The target is a TAZ-type domain-containing protein from Agaricomycetes.

Target sequence: MCQRMADGTRWLKCMHFQRHMITAIVDCNSRRCTRSLRHPRECRQPTCLQNFGDEIQRDIDKVDEYCFACRAAQARAARDAAASSS

Starting nanobody, numbered sequentially like the target: DVQLVESGGGLVQPGGSLRLSCAASGRTYSIYAMGWFRQAPGKEREFVVAILIGPNPLDAVSLEGRFTISRDNAKNTVYLQINSLRPEDTAVYYCASARLTPILYLNADDNYDYWGQGTLVTVSS

A model of the two together, with the target as the first chain:
Amino acid sequence: MCQRMADGTRWLKCMHFQRHMITAIVDCNSRRCTRSLRHPRECRQPTCLQNFGDEIQRDIDKVDEYCFACRAAQARAARDAAASSS
Amino acid sequence: DVQLVESGGGLVQPGGSLRLSCAASGRTYSIYAMGWFRQAPGKEREFVVAILIGPNPLDAVSLEGRFTISRDNAKNTVYLQINSLRPEDTAVYYCASARLTPILYLNADDNYDYWGQGTLVTVSS
Repeated sequence: MCQRMADGTRWLKCMHFQRHMITAIVDCNSRRCTRSLRHPRECRQPTCLQNFGDEIQRDIDKVDEYCFACRAAQARAARDAAASSS
Repeated sequence: DVQLVESGGGLVQPGGSLRLSCAASGRTYSIYAMGWFRQAPGKEREFVVAILIGPNPLDAVSLEGRFTISRDNAKNTVYLQINSLRPEDTAVYYCASARLTPILYLNADDNYDYWGQGTLVTVSS
């Protein structure tokens, strides 16, 4: 499968990647991949791959915190725990 | 326009190493990516390694680990380090540059706008 390259922030306490931008594509050179430049323009077969493979991620920024989704989950858990103890 | 000049090719023994240089001049502020391609006699041109130049330094993408690319930002020069040379590495090595485009296929030679004349690397058999 073709792979996208992405720049983003790595949140070091949870290791989650926050994507900012897709910077390039690495072509898998497969005629059966619709994302590849080698895929025949006339091909209409629904069995050809349409998805990208694993993203090539570059950590252009590293932050020693939990990402926003993780912080939101922690806040929800704290509220739920407080409600249960009352 | 961008002009690219390769240097550093030559005759080397198997297992050796070689460092190729590519100096860019002209409208170098427009360069988004630089890459190395090679072509052996009777074969299609093949991607070797590339690097994104953009406003943030980016990791290189390479065909295999024996090839590494580095950049001297002050000189608009990229280097190709070739280690553990093999006879099948014998080829003309070309430097290429690409301008910013909506979708860049980093390993596709037709996505590169400017090309050098090439430098010959011969690995003795």

All structures here were computed rather than measured, so every effect on binding is a prediction.

## Mutant 1

Y32N/P57A/N107Y made the modelled interaction much weaker than that of the starting design, which remained the parent. Y32, in CDR1, had hydrogen-bonded to the backbone of target T23. N107, in CDR3, had packed against target V26 and D27 and bonded to the D27 backbone, while P57, in CDR2, had no steady contact. The mutant could not be placed reliably, but a shorter side chain at 32 and a bulkier one at 107 may have spoiled both bonds.

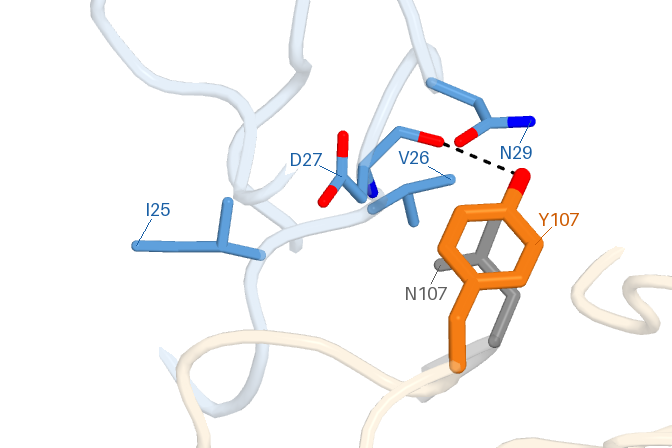
N107Y near target I25, V26, D27 and N29, with the old side chain gray, the new one orange and target residues blue. Each close-up shows one of several predicted models, with close polar atoms joined by dashes; some don't hold up in repeat predictions, and the text doesn't count them.

## Mutant 2

With G54Q/D59Q/I103V, the modelled interaction got stronger, and this mutant became the parent. CDR2 gathered around target R58: the backbones of Q54 and P55 bonded to it and P57 packed against it, although binder N56 left target I60. Q59 kept the aspartate's contact with R58 and also reached target M5, a greasy neighbor that may prefer an uncharged side chain. In CDR3, the smaller V103 only grazed target I25. No single mutation could be credited.

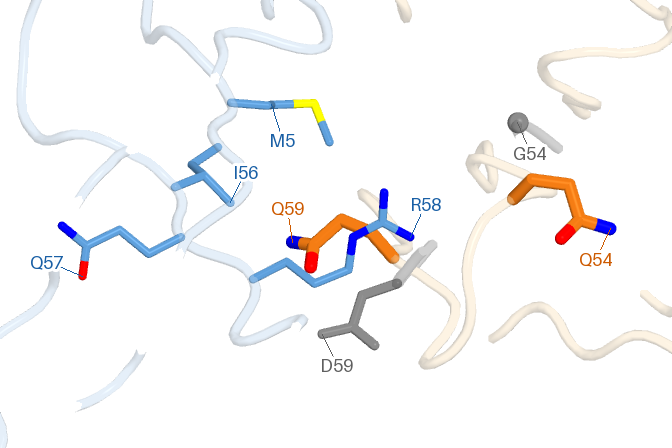
D59Q and G54Q with target M5, I56, Q57 and R58.

## Mutant 3

L106F/D110E left the modelled interaction far weaker, with no trustworthy pose. In the parent's CDR3, L106 lay against target M5 and made a backbone-to-backbone hydrogen bond with target I25, whereas D110 merely brushed target L37. A rigid ring at 106 may have been too large to let the backbones meet.

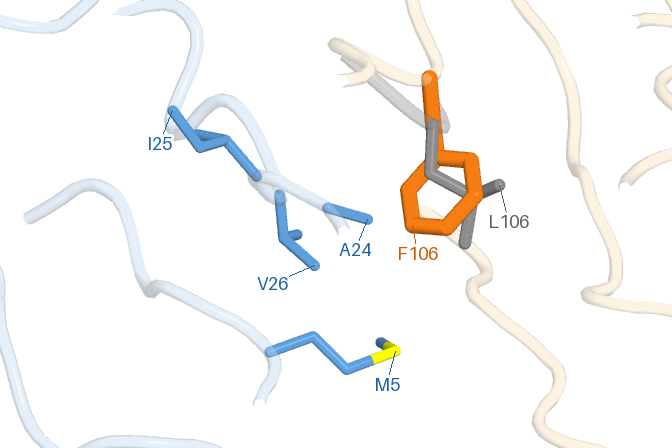
L106F beside target M5, A24, I25 and V26.

## Mutant 4

The modelled interaction also weakened sharply with L104Y/L106V. Both CDR3 positions kept their backbone bonds to target I25, and Y104 added packing on target A24. V106 touched target V26 but no longer reached M5, suggesting that valine was too short, though the tyrosine may have shared the blame.

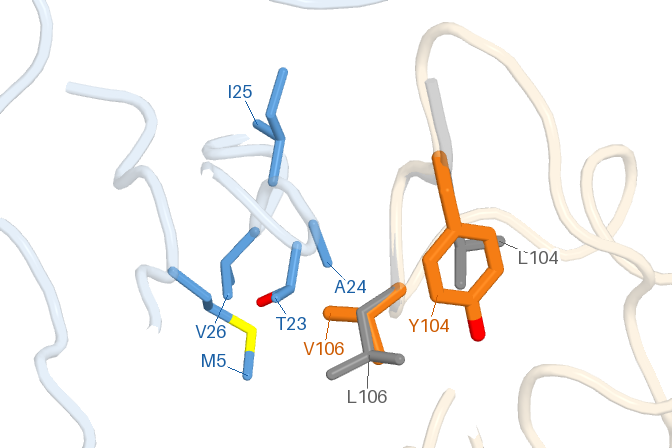
L106V and L104Y with target M5 and T23 to V26.

## Mutant 5

P55I/A98E gave a much weaker modelled interaction and no dependable pose. The backbone of binder P55 had bonded to target R58, and a branched isoleucine could have reshaped that part of CDR2. A98 had no steady target contact, but a charged replacement might have disturbed CDR3 from its base.

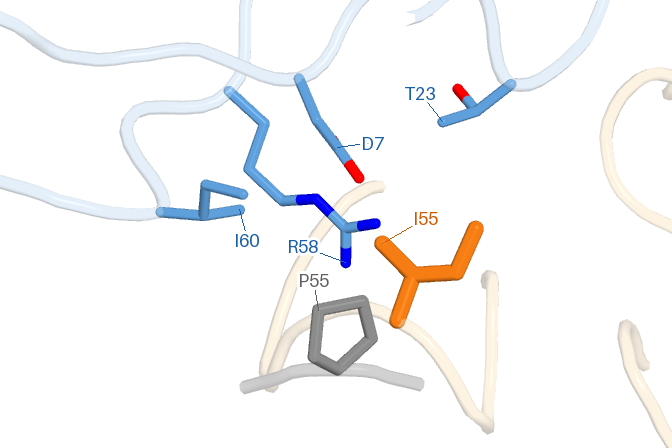
P55I, laid onto the parent's pose, near target D7, T23, R58 and I60.

## Mutant 6

For L52E/L104M/A108M, the modelled interaction was far weaker, and the binder's position was uncertain. L52, in CDR2, had packed on target M5, so glutamate plausibly put a charge into a hydrophobic contact. The CDR3 mutations were harder to judge: L104 had bonded to target I25 through its backbone, and A108 had only skimmed target L37.

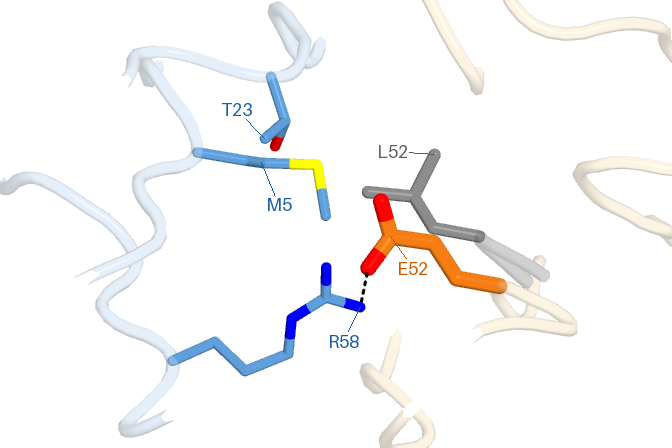
L52E near target M5, T23 and R58.

## Mutant 7

Q54D/Q59L weakened the modelled interaction. D54 retained the backbone bond to target R58, and L59 packed on target M5 and R58 as glutamine had, so the contacts did not explain the loss. An acid near the arginine brought no net benefit in this pairing.

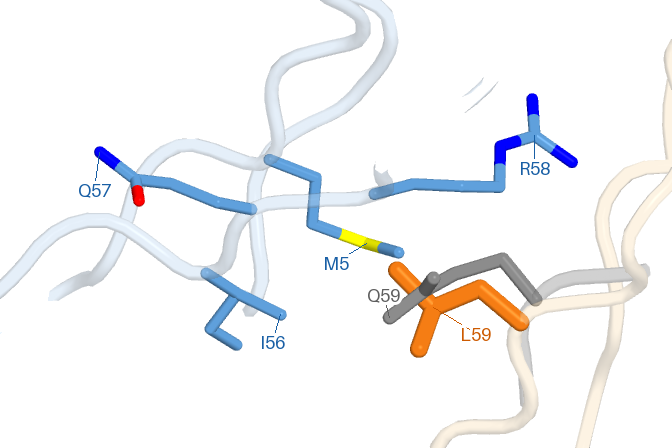
Q59L with target M5, I56, Q57 and R58.

## Mutant 8

P55G/L106I strengthened the modelled interaction, and both mutations were carried forward. I106 kept the backbone bond to target I25 and touched both target M5 and V26, where leucine had reached only M5 and valine only V26. Isoleucine's branch next to the backbone also suits an extended strand. G55 lost proline's backbone bond to target R58, so the gain more likely came from 106, although neither mutation was tested alone.

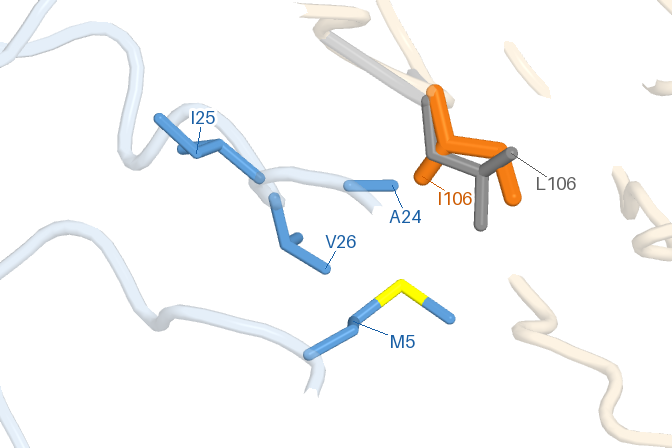
L106I beside target M5, A24, I25 and V26.

## Mutant 9

The modelled interaction got weaker with Q54G/L104Y. G54 still bonded to target R58 through its backbone. Y104 matched leucine's contacts in this parent, packing on target A24 and bonding to I25, but neighboring binder V103 lost its packing on I25. The larger ring may have nudged CDR3, or glycine may have loosened CDR2.

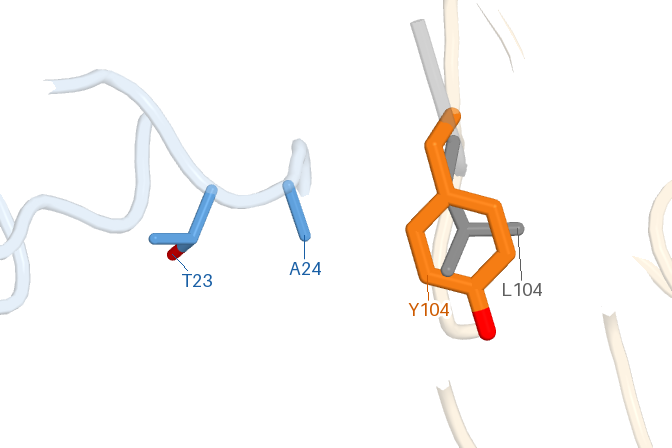
L104Y next to target T23 and A24.

## Mutant 10

L58M/L104V/Y105V produced a far weaker modelled interaction. M58, like leucine, scarcely met target R58, and V104 kept its predecessor's contacts. The clear change was at 105 in CDR3, where tyrosine had spanned target I25, D27 and L37 and hydrogen-bonded to the backbone of target R35. Valine, short and lacking a hydroxyl, lost both I25 and that bond, which probably accounted for much of the drop.

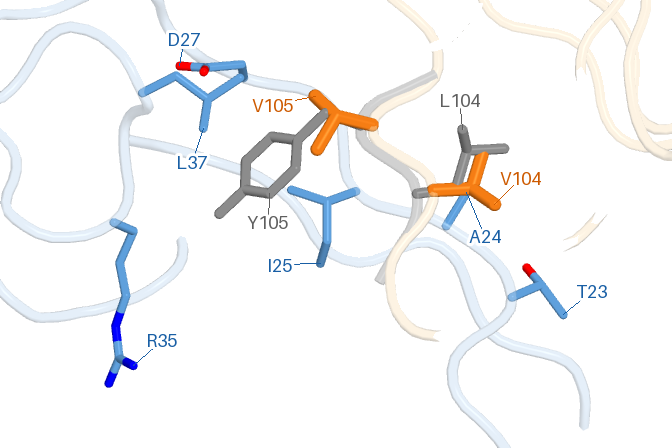
Y105V and L104V with target T23, A24, I25, D27, R35 and L37.

## Mutant 11

G55E/L104W/I106L weakened the modelled interaction greatly. E55 packed against target R58, but binder Q54 lost its backbone bond to that arginine. L106 gave up target V26. W104 made no new contacts, and binder V103 slipped off target I25 as it had alongside Y104, hinting that an aromatic ring at 104 displaces its neighbor.

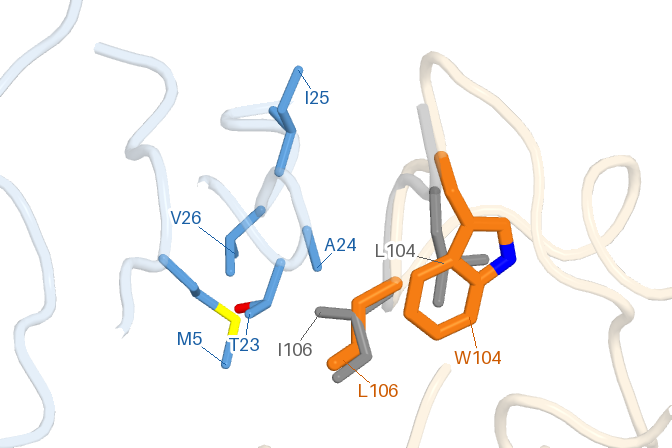
I106L and L104W with target M5 and T23 to V26.

## Mutant 12

With Q59D/I106L, the modelled interaction became much weaker. Both mutations restored starting residues. L106 again missed target V26, and D59 held neither target M5 nor R58. Binder L52 gained contact with R58, but Q54 and P57 let go of it, suggesting that opposite charge alone could not keep CDR2 seated on the arginine.

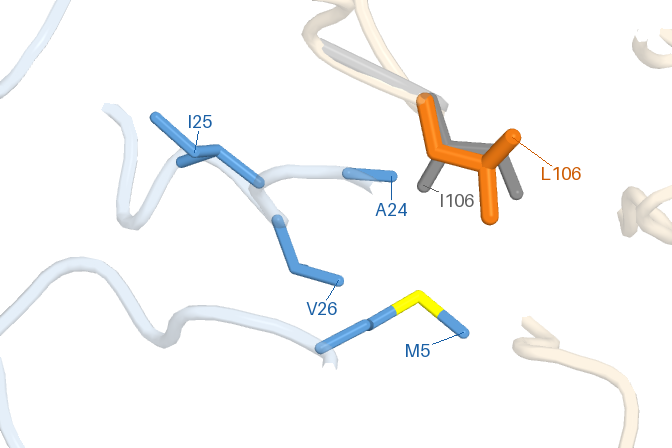
I106L beside target M5, A24, I25 and V26.

## Mutant 13

T101R/D110Q, both in CDR3, made the modelled interaction stronger and gave the next parent. Q110 packed on target L37, which aspartate had hardly reached; a longer, neutral side chain should sit more comfortably against leucine. Position 101 had no steady contact before or after, though an indirect effect through loop shape or charge remained possible.

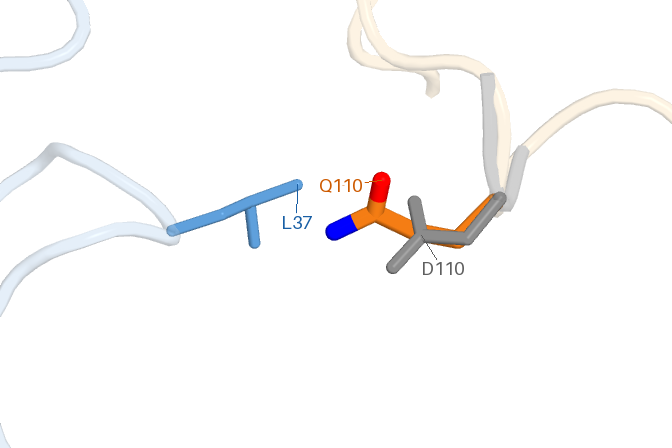
D110Q next to target L37.

## Mutant 14

Y32H/G55D led to a weaker modelled interaction. Histidine, shorter than tyrosine, lost the hydrogen bond to the backbone of target T23. In this parent, G55 had a backbone bond to target R58, but D55 made only glancing contact, and binder Q54 exchanged its own backbone bond for a side-chain one. Either site could have caused the decline.

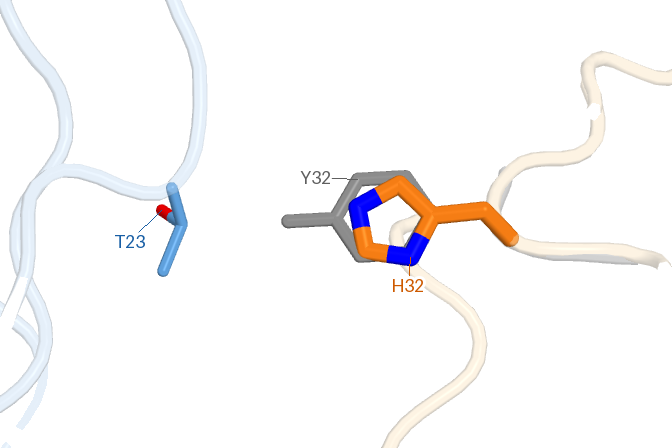
Y32H next to target T23.

## Mutant 15

The modelled interaction was much weaker for Q59D/I106M. This time D59 stayed on target M5 and R58, yet binder Q54 again lost its backbone bond to R58. The unbranched M106 kept M5 and the I25 bond but traded target V26 for A24, which binder L104 vacated. A new contact between binder P57 and target I60 evidently did not compensate.

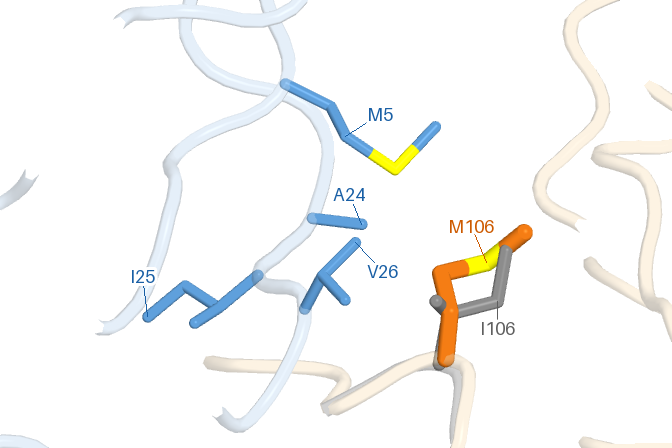
I106M beside target M5, A24, I25 and V26.

## Mutant 16

Y32W/Q59L/I106L made the modelled interaction weaker. W32 packed on target M21 but lost tyrosine's bond to target T23, and L106 once more missed target V26. L59 added target I56 to its M5 and R58 contacts, but the extra packing did not offset the other changes.

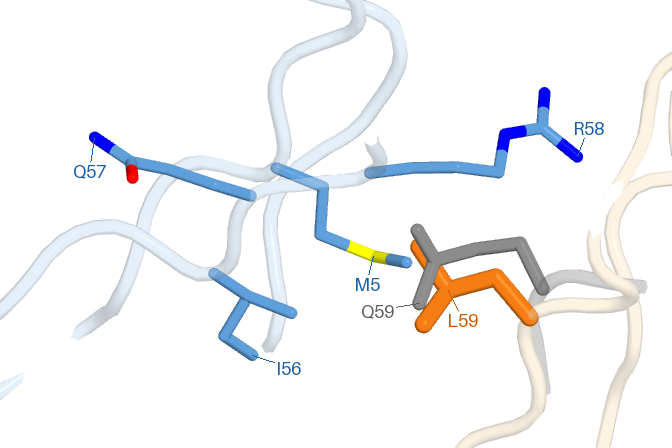
Q59L with target M5, I56, Q57 and R58.

## What the predictions favor

The best design was mutant 13, carrying G54Q/P55G/D59Q/T101R/I103V/L106I/D110Q. Its modelled interaction was far stronger than the starting design's, and its interface was predicted with confidence.

Final sequence: DVQLVESGGGLVQPGGSLRLSCAASGRTYSIYAMGWFRQAPGKEREFVVAILIQGNPLQAVSLEGRFTISRDNAKNTVYLQINSLRPEDTAVYYCASARLRPVLYINADQNYDYWGQGTLVTVSS

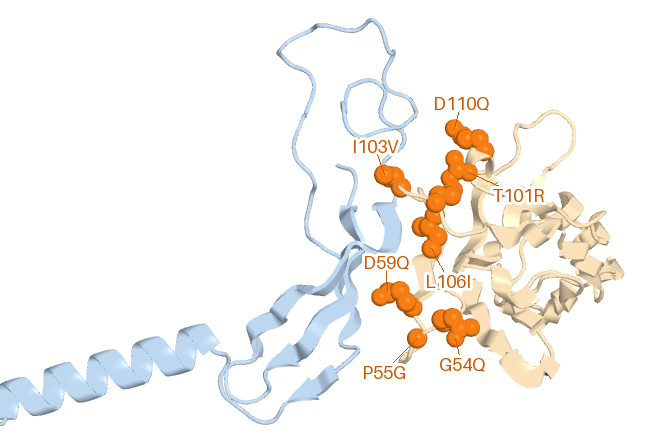
The final complex, with the target pale blue, the binder pale orange and side chains that differ from the start as orange spheres.

The predictions favor a CDR3 that pairs with the target strand at I25 through the backbones of binder 104 and 106. Leucine suited 104, and isoleucine at 106 bridged target M5 and V26. Y105 supplied a broad ring and a bond to the backbone of target R35, N107 bonded to the backbone of D27, and neutral Q110 covered L37. From CDR1, tyrosine at 32 reached the backbone of target T23.

Target M5 appears to want uncharged company, provided by binder L52, Q59 and framework V61. Target R58 was held by the CDR2 backbone at 54, 55 and 57, despite the like charge of nearby framework R71.

Because mutations always came in groups, the cautions are inferences. The predictions argue against acids at binder 52, 54, 55 and 59, aromatic rings at 104 and 106, replacing I106 with a residue that misses target M5 or V26, and giving up the hydrogen bonds of Y32, Y105 or N107.